The target was YceD, the large ribosomal RNA subunit accumulation protein of a Candidatus Anoxychlamydiales bacterium, possibly represented here by a single domain.

Target sequence: MENNLHIFIDRLKDNKEEIILDTLASKDLDIKNEKELIFRSPIELEAKAYRVSEELIINVNLKFRVSIPCKICNKLIEKDIEVKNLYIIESLENIKTFYDLKDEIKNLCFLQIPSYVECLDSCPSRQNIKNYFKEQKKENFPFSDLKE

The site comprised strands around V52 and Y87, a helical stretch from E104 to L111, and nearby loops. The binder was a 65-residue miniprotein with two helices.

Starting sequence: NEEEKIARLSSLSREIRFLREILREIIRERFRSGSGFSEADYEMYPRIIEILKELQEEINEILNQ

In silico complex, binder last:
């Protein structure tokens, strides 16, 4: 039961701040270890929630350790991940009683994990560089003005 | 001014949520298949990560100025 990841909106009135401090196992976030991603430590979480006008602001600090394979040689490499001042911003219009932080913390953890790592900054097997991309999925790419 | 900051925060909220949904699906496929990214996902994933980092930096600047 993870009620400790719920931010109750009524507790944020009068400029109050809610603070969540927790140490989460990856399974508490519905994260399963895979052969290409292993959580080696719990996830240390500090979240501070408050409102600005009609926006819910949540400042998130995360610390955890994972193992991921070297892109070149597949040797598992441990990475310590610590990030501070990650923000979740949600409109209060879409929140009735509480905001459940679980899915966003899961997403933030995955976003901090490098998609590409090499042994020692430059893997000796680097000469086997992957081929070019074929086609990008375009439906969601023009999210910014870069499509101009 | 405060109204511009609030409007920008709301816009960033929508943009970040949209990009996170895309990444969530890409990450699920990477770990479900065991074969890694497709060529299209390989190109798209790093671009989305860099955009998200820039948006997070913008949020931090807005809130800590």
């Amino acid at each position: 039961m993870e009620n400790n990841l719920h931010i109750f909106i009524d507790r944020l009135k009068d400029n109050k701040e809610e603070i969540i401090l927790d140490t989460l196992a990856s399974k508490d976030l519905d994260i399963k270890n895979e052969k290409e991603l292993i959580f080696r430590s719990p996830i240390e979480l500090e979240a501070k929630a408050y409102r600005v006008s009609e926006e819910l602001i949540i400042n998130v600090n995360l610390k955890f350790r994972v193992s991921i394979p070297c892109k070149i040689c597949n040797k598992l490499i441990e990475k310590d991940i610590e990030v501070k001042n990650l923000y979740i911003i949600e409109s209060l219009e879409n929140i009735k009683t509480f905001y459940d932080l679980k899915d966003e913390i899961k997403n933030l953890c995955f976003l901090q994990i490098p998609s590409y790592v090499e042994c020692l900054d430059s893997c000796p097997s680097r000469q086997n560089i992957k081929n070019y991309f074929k086609e990008q999925k375009k439906e969601n790419f023009p999210f910014s003005d870069l499509k101009e | 001014n405060e109204e511009e900051k609030i409007a920008r925060l709301s816009s960033l909220s929508r943009e970040i949520r949209f990009l996170r949904e895309i990444l969530r699906e890409i990450i699920r496929e990477r770990f479900r298949s065991g074969s890694g990214f497709s060529e299209a996902d390989y190109e798209m994933y790093p671009r989305i990560i860099e955009i998200l980092k820039e948006l997070q930096e913008e949020i931090n600047e807005i809130l800590n100025q």

Nothing was tested at the bench; all structures and effects on binding were computed. Each candidate was compared with the reference, the best design up to that point. The first reference was the starting design, which could not be placed reliably on the target.

## Candidate 1

Of the reference and a variant carrying F31->W in helix 1 and N64->Y in helix 2, the reference was the better predicted binder. Both mutations added aromatic bulk, but neither design had a dependable pose, so contacts could not explain the decline.

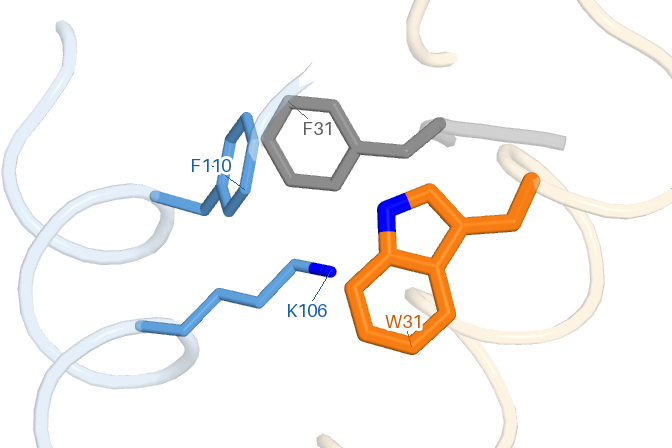
F31->W near target K106 and F110, with the old binder laid onto the new pose (old side chain gray, new orange, target residues blue). The close-ups each come from a single predicted structure, whose polar contacts are dashed; the text counts only contacts that most of the models share.

## Candidate 2

With G34->Y in the loop and I59->A in helix 2, the reference remained the better binder in the model. The first mutation restricted a flexible backbone and the second removed hydrophobic surface. The pose was still uncertain, leaving the cause open.

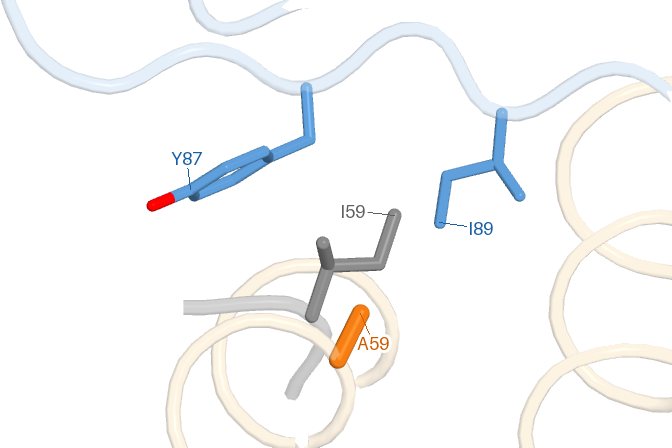
I59->A with target Y87 and I89.

## Candidate 3

Introduced into helix 2, A40->S roughly conserved the predicted affinity. The added hydroxyl did not settle the binder on the target, and the mutation was not retained.

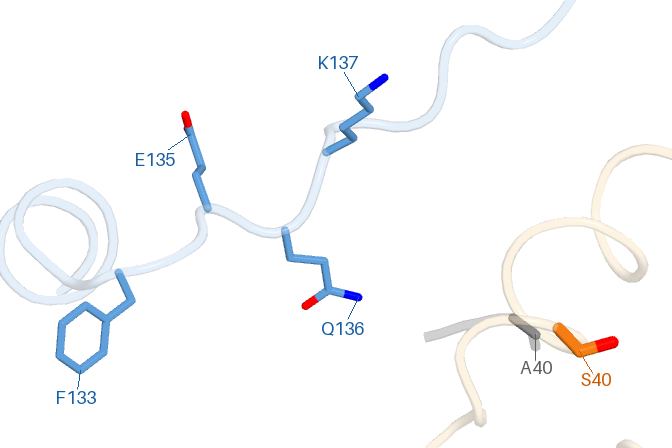
A40->S with target F133, E135, Q136 and K137.

## Candidate 4

Between the reference and a variant with L9->R in helix 1 and M44->V in helix 2, the prediction favored the reference. A new charge and a β-branched residue, which helices accommodate poorly, were both possible liabilities, but no reliable pose distinguished them.

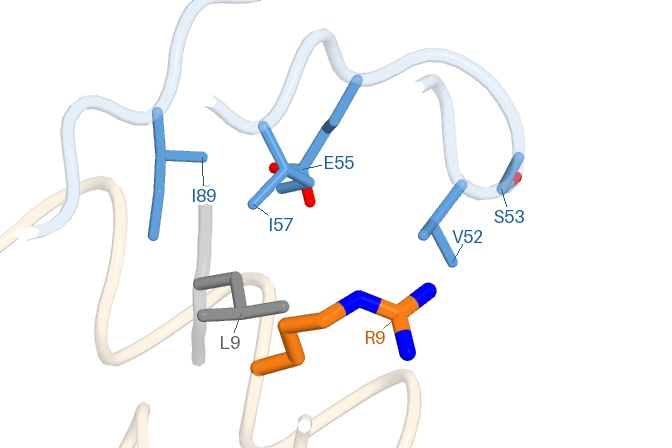
L9->R with target V52, S53, E55, I57 and I89.

## Candidate 5

Once N60->H was made in helix 2, the reference was outperformed as a predicted binder. A credible pose emerged, in which the histidine lay against target N85 and Y87 and hydrogen-bonded to Y87. The imidazole offered both a flat face and polar nitrogens, which plausibly suited the tyrosine. This candidate became the reference.

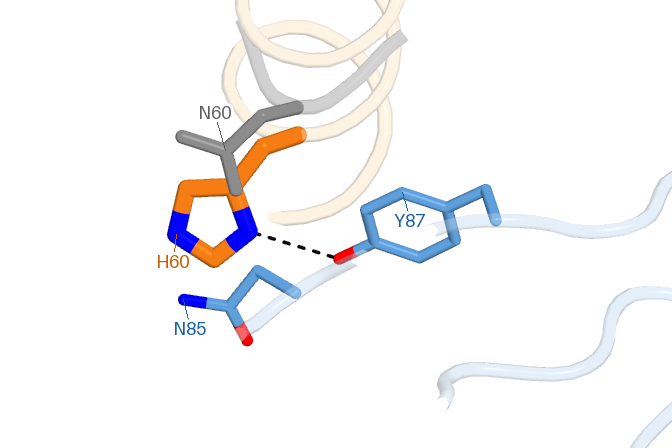
N60->H with target N85 and Y87.

## Candidate 6

In the loop, S35->G left the computed affinity about the same. The serine had no persistent target contact and the glycine only grazed target E36, suggesting a peripheral position. The reference was kept.

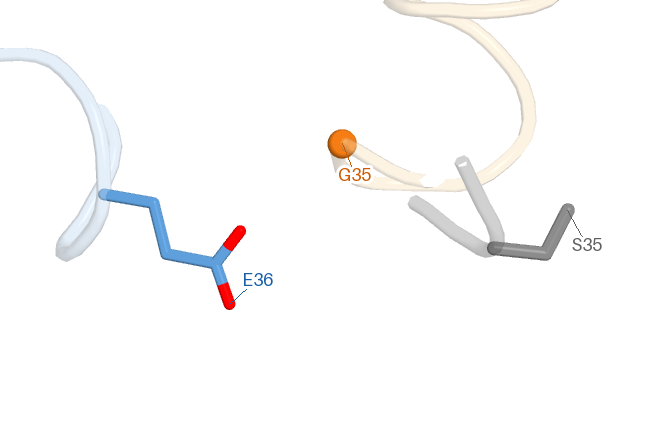
S35->G near target E36, with the old binder laid onto the new pose.

## Candidate 7

A variant with S13->V in helix 1 and Y42->H in helix 2 was predicted to bind less well than the reference. Binder S13 had rested on target I89 and hydrogen-bonded to its backbone, while binder Y42 had met target K71 and Y116. Valine lacked the hydroxyl and histidine offered a smaller ring; either might have caused the accompanying loss of a reliable pose.

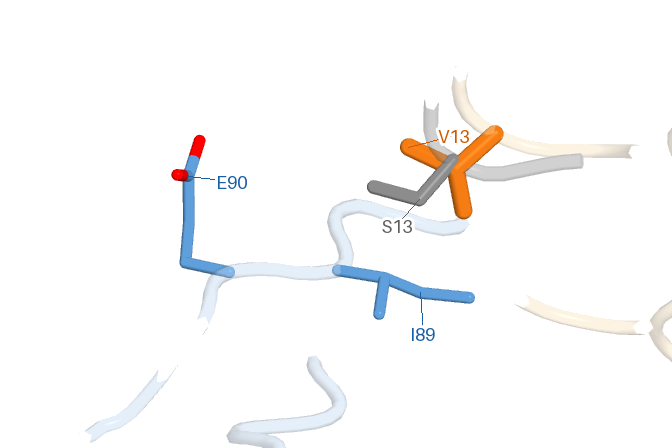
S13->V with target I89 and E90.

## Candidate 8

When S13->V was paired with I49->L in helix 2, the reference was again the better modelled binder, and the variant's placement became uncertain. Binder I49 had only brushed target L111. Suspicion fell on the shared valine, perhaps too bulky beside target I89, although it was never tested alone.

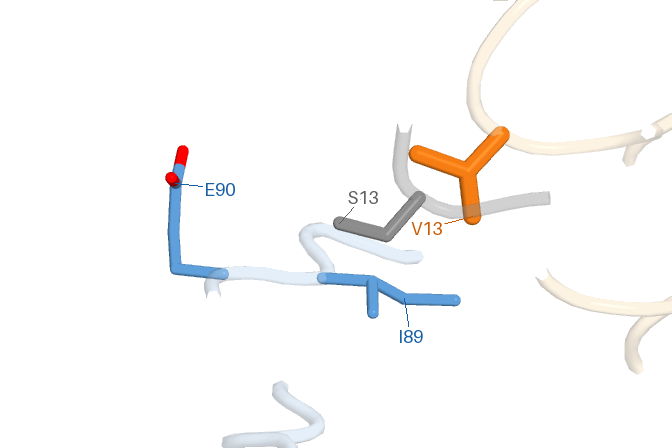
S13->V with target I89 and E90.

## Candidate 9

Together, R28->T in helix 1 and L63->A in helix 2 compromised the predicted affinity, and the pose was no longer dependable. Binder R28 had no lasting target contact, whereas binder L63 had leaned on target Y87. Removing that hydrophobic cover was the likelier cause, though threonine could also have weakened the helix.

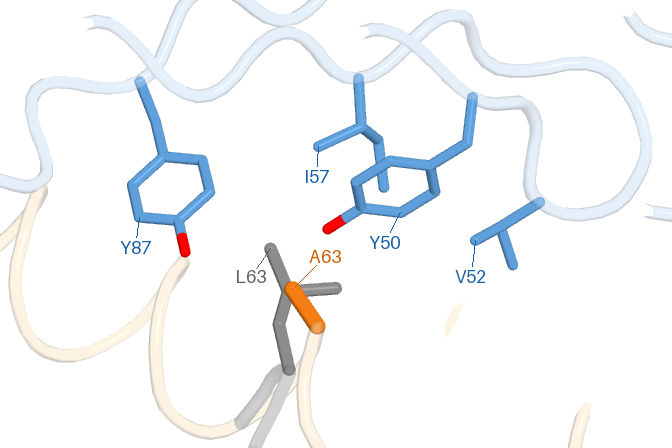
L63->A with target Y50, V52, I57 and Y87.

## Candidate 10

Of the reference and a variant with I16->W and I27->V, both in helix 1, the variant was the better predicted binder. Binder I16 had not engaged the target steadily, but tryptophan reached target I88 and I89. Valine kept the contacts of binder I27 with target F110 and L111. Binder S13 moved its hydrogen bond from the target I89 backbone to target E55, and binder H60 lost its bond to target Y87.

The indole's broad contact with a hydrophobic strand may have outweighed that loss, but the mutations were not separated. Both were carried forward.

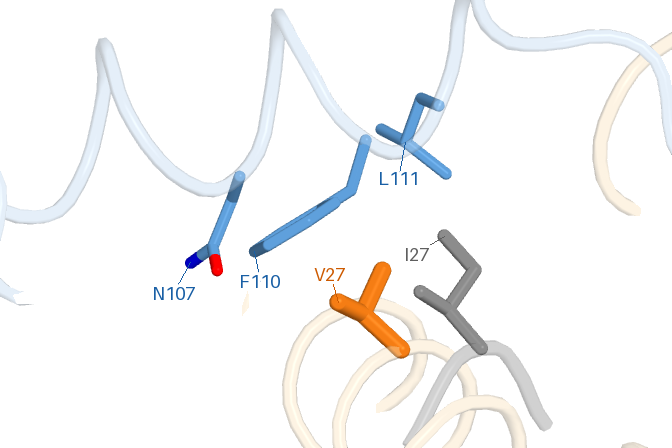
I27->V with target N107, F110 and L111.

## Candidate 11

With R32->F in helix 1 and E43->A in helix 2, the reference was surpassed in predicted binding. Neither original residue had held a target contact, nor did the alanine, but the phenylalanine settled against target F110. Binder R24 also gained a salt bridge with target E104, and binder R30 met target I113. Aromatic packing offered a reasonable explanation, although the gain belonged to the pair, which entered the reference.

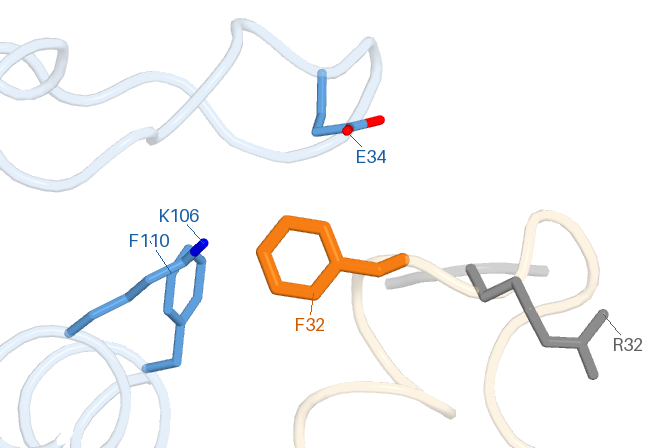
R32->F with target E34, K106 and F110.

## Candidate 12

Introduced into helix 1, S13->A and W16->R approximately conserved the modelled affinity. Alanine still touched target I89 but gave up the hydrogen bond to target E55. Arginine preserved the tryptophan's contacts with target I88 and I89, adding a hydrogen bond to the target Y87 backbone and a salt bridge with target E104.

Binder R24 lost its own bridge to that glutamate, while binder R17 paired with target E90 and binder H60 bonded again to target Y87. These exchanges apparently balanced, and the reference stood.

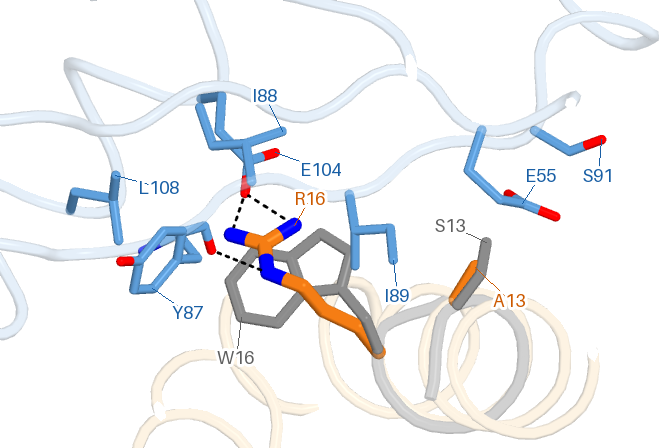
W16->R and S13->A with target E55, Y87, I88, I89 and E104.

## Candidate 13

Set against the reference, a variant with F18->E in helix 1 and P46->D in helix 2 was the better computed binder. Position 18 made no steady target contact in either form. Aspartate, unlike the proline, hydrogen-bonded to target S115; binder Y45 left that serine, and binder I49 closed on target L111. The new bond, a more regular helix without proline, or replacement of a probably exposed phenylalanine could each have helped. This candidate became the reference.

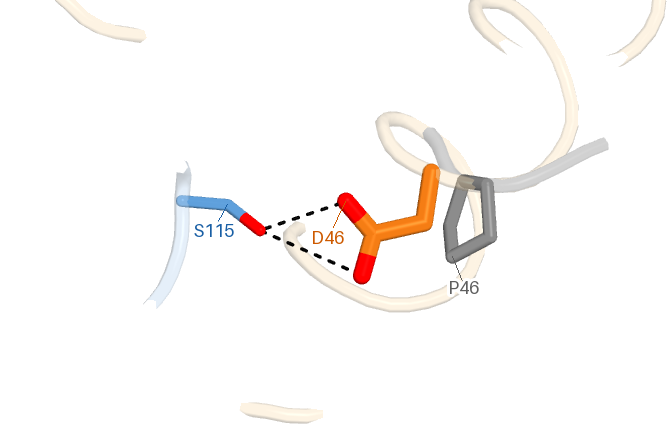
P46->D with target S115.

## Candidate 14

With Q56->H and I59->E in helix 2, the reference was by far the better predicted binder. Binder Q56 had lain along target L86 and Y87, bonding to the latter's backbone, and binder I59 had covered target Y87 and I89. The variant had no trustworthy pose. A carboxylate would be costly against those nonpolar surfaces, though the histidine may have contributed.

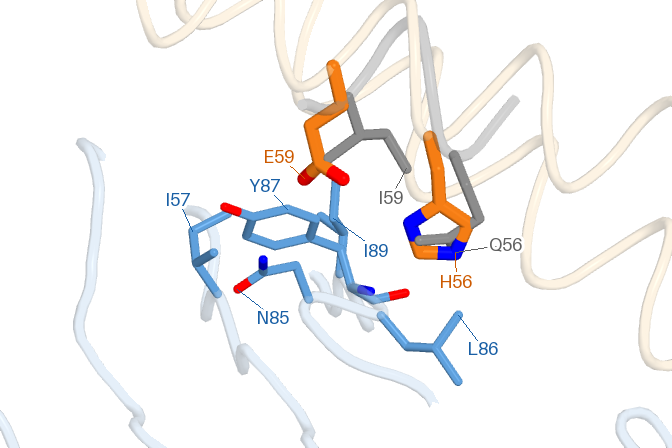
Q56->H and I59->E with target L86, Y87 and I89, the variant laid onto the earlier design's pose.

## Candidate 15

In helix 2, E50->A and Q56->M left the predicted affinity essentially unchanged. Position 50 stayed out of steady contact. Methionine retained the packing against target L86 and Y87 without the backbone hydrogen bond, suggesting that this bond was dispensable here. Binder H60 replaced binder N64 in bonding to target Y87, and binder I26 reached target L111. Neither mutation was kept.

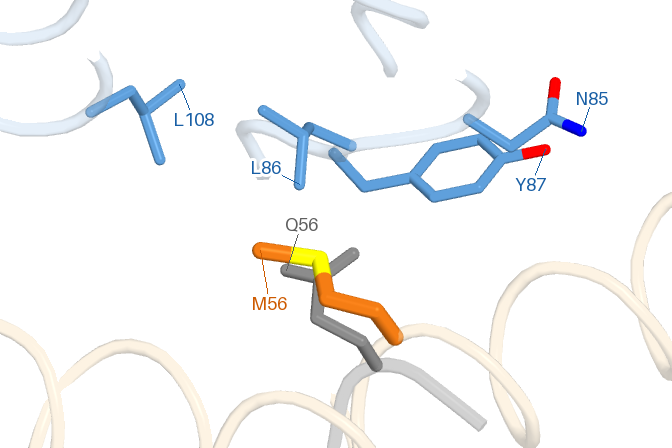
Q56->M with target N85, L86, Y87 and L108.

## Candidate 16

Of the reference and a variant with L9->R and F32->M in helix 1, the reference was predicted to bind much better. Arginine kept the leucine's contact with target V52 and added a salt bridge with target E55. Methionine touched target E34 instead of F110. Binder W16 shifted from target I88 to L108, while the contacts of binder R24 with target E104 and binder V27 with target L111 disappeared.

The new salt bridge evidently did not compensate. Losing the aromatic contact may have mattered, but L9->R had also appeared in a poorer candidate earlier.

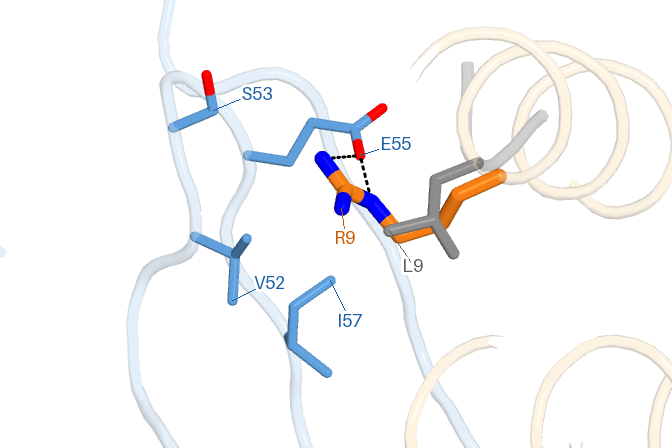
L9->R with target V52, S53, E55 and I57, the old binder laid onto the new pose.

## Candidate 17

When I6->Y and F31->L were made in helix 1, the reference remained far ahead in modelled binding. Tyrosine extended the isoleucine's contact with target S53 to V52. Binder F31 had spanned target L37, F110 and I113, whereas leucine reached only F110. Binder L23 and V27 both lost target L111, although binder L52 gained it. An underfilled hydrophobic patch was a plausible cause, but the larger tyrosine could also have displaced the helix.

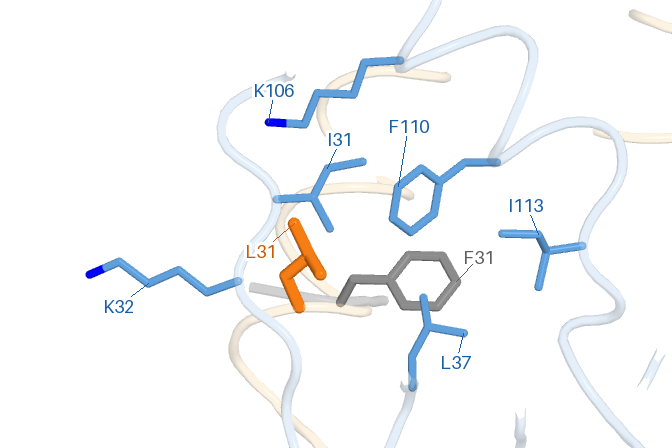
F31->L with target L37, F110 and I113.

## Candidate 18

Introduced into helix 1, S10->Y and R30->A severely compromised the predicted affinity. Serine had skimmed target E55, and tyrosine merely brushed E55 and S91. Binder R30 had hydrogen-bonded to the backbone of target I113 and P114 and rested on S115, none of which alanine maintained. The pose shifted, separating binder L9 from target V52 and breaking the bond between binder S13 and target E55. The arginine had probably secured this end of the interface, although crowding by tyrosine could not be excluded.

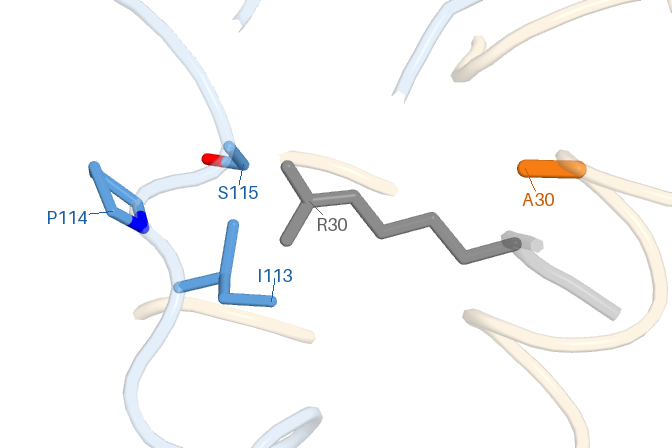
R30->A with target I113, P114 and S115.

## The resulting design

Candidate 13 was the best overall, with a confidently modelled interface and far better predicted binding than the starting design. It carried I16->W, F18->E, I27->V, R32->F, E43->A, P46->D and N60->H.

Final sequence: NEEEKIARLSSLSREWRELREILREIVRERFFSGSGFSEADYAMYDRIIEILKELQEEIHEILNQ

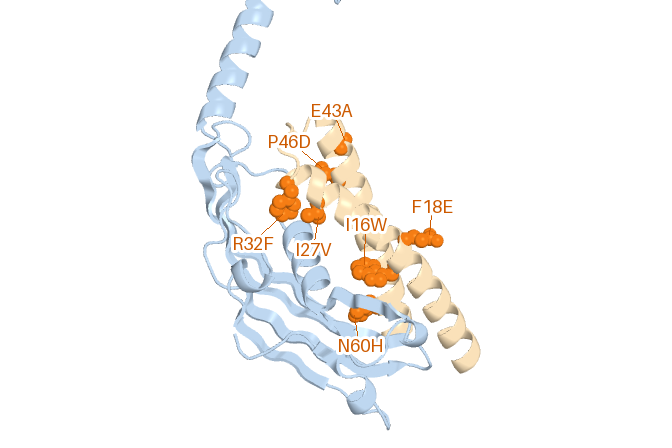
The final complex, with the target pale blue, the binder pale orange and side chains that differ from the start as orange spheres.

## What the predictions favored

The predictions favored covering two largely hydrophobic regions, although only N60->H improved the design as a lone mutation. Along the target strand from L86 to I89, they favored histidine at binder position 60, nonpolar residues at 59 and 63, and long side chains at 16 (tryptophan or arginine) and 56 (glutamine or methionine). Around target F110 and L111, they favored phenylalanines at binder positions 31 and 32, supported by aliphatic residues at 23, 27 and 49.

Polar contacts bordered these regions. Binder R20 paired with target E90 and E104, and binder R24 with E104, while binder R30 and D46 held the target loop from I113 to S115. Binder position 13 suited a small residue, serine or alanine.

Subject to the ambiguity of paired mutations, the predictions argued against charge at binder positions 9 and 59, valine at 13, and removal of the arginine at 30, the aromatic rings at 31 and 32, or the leucine at 63.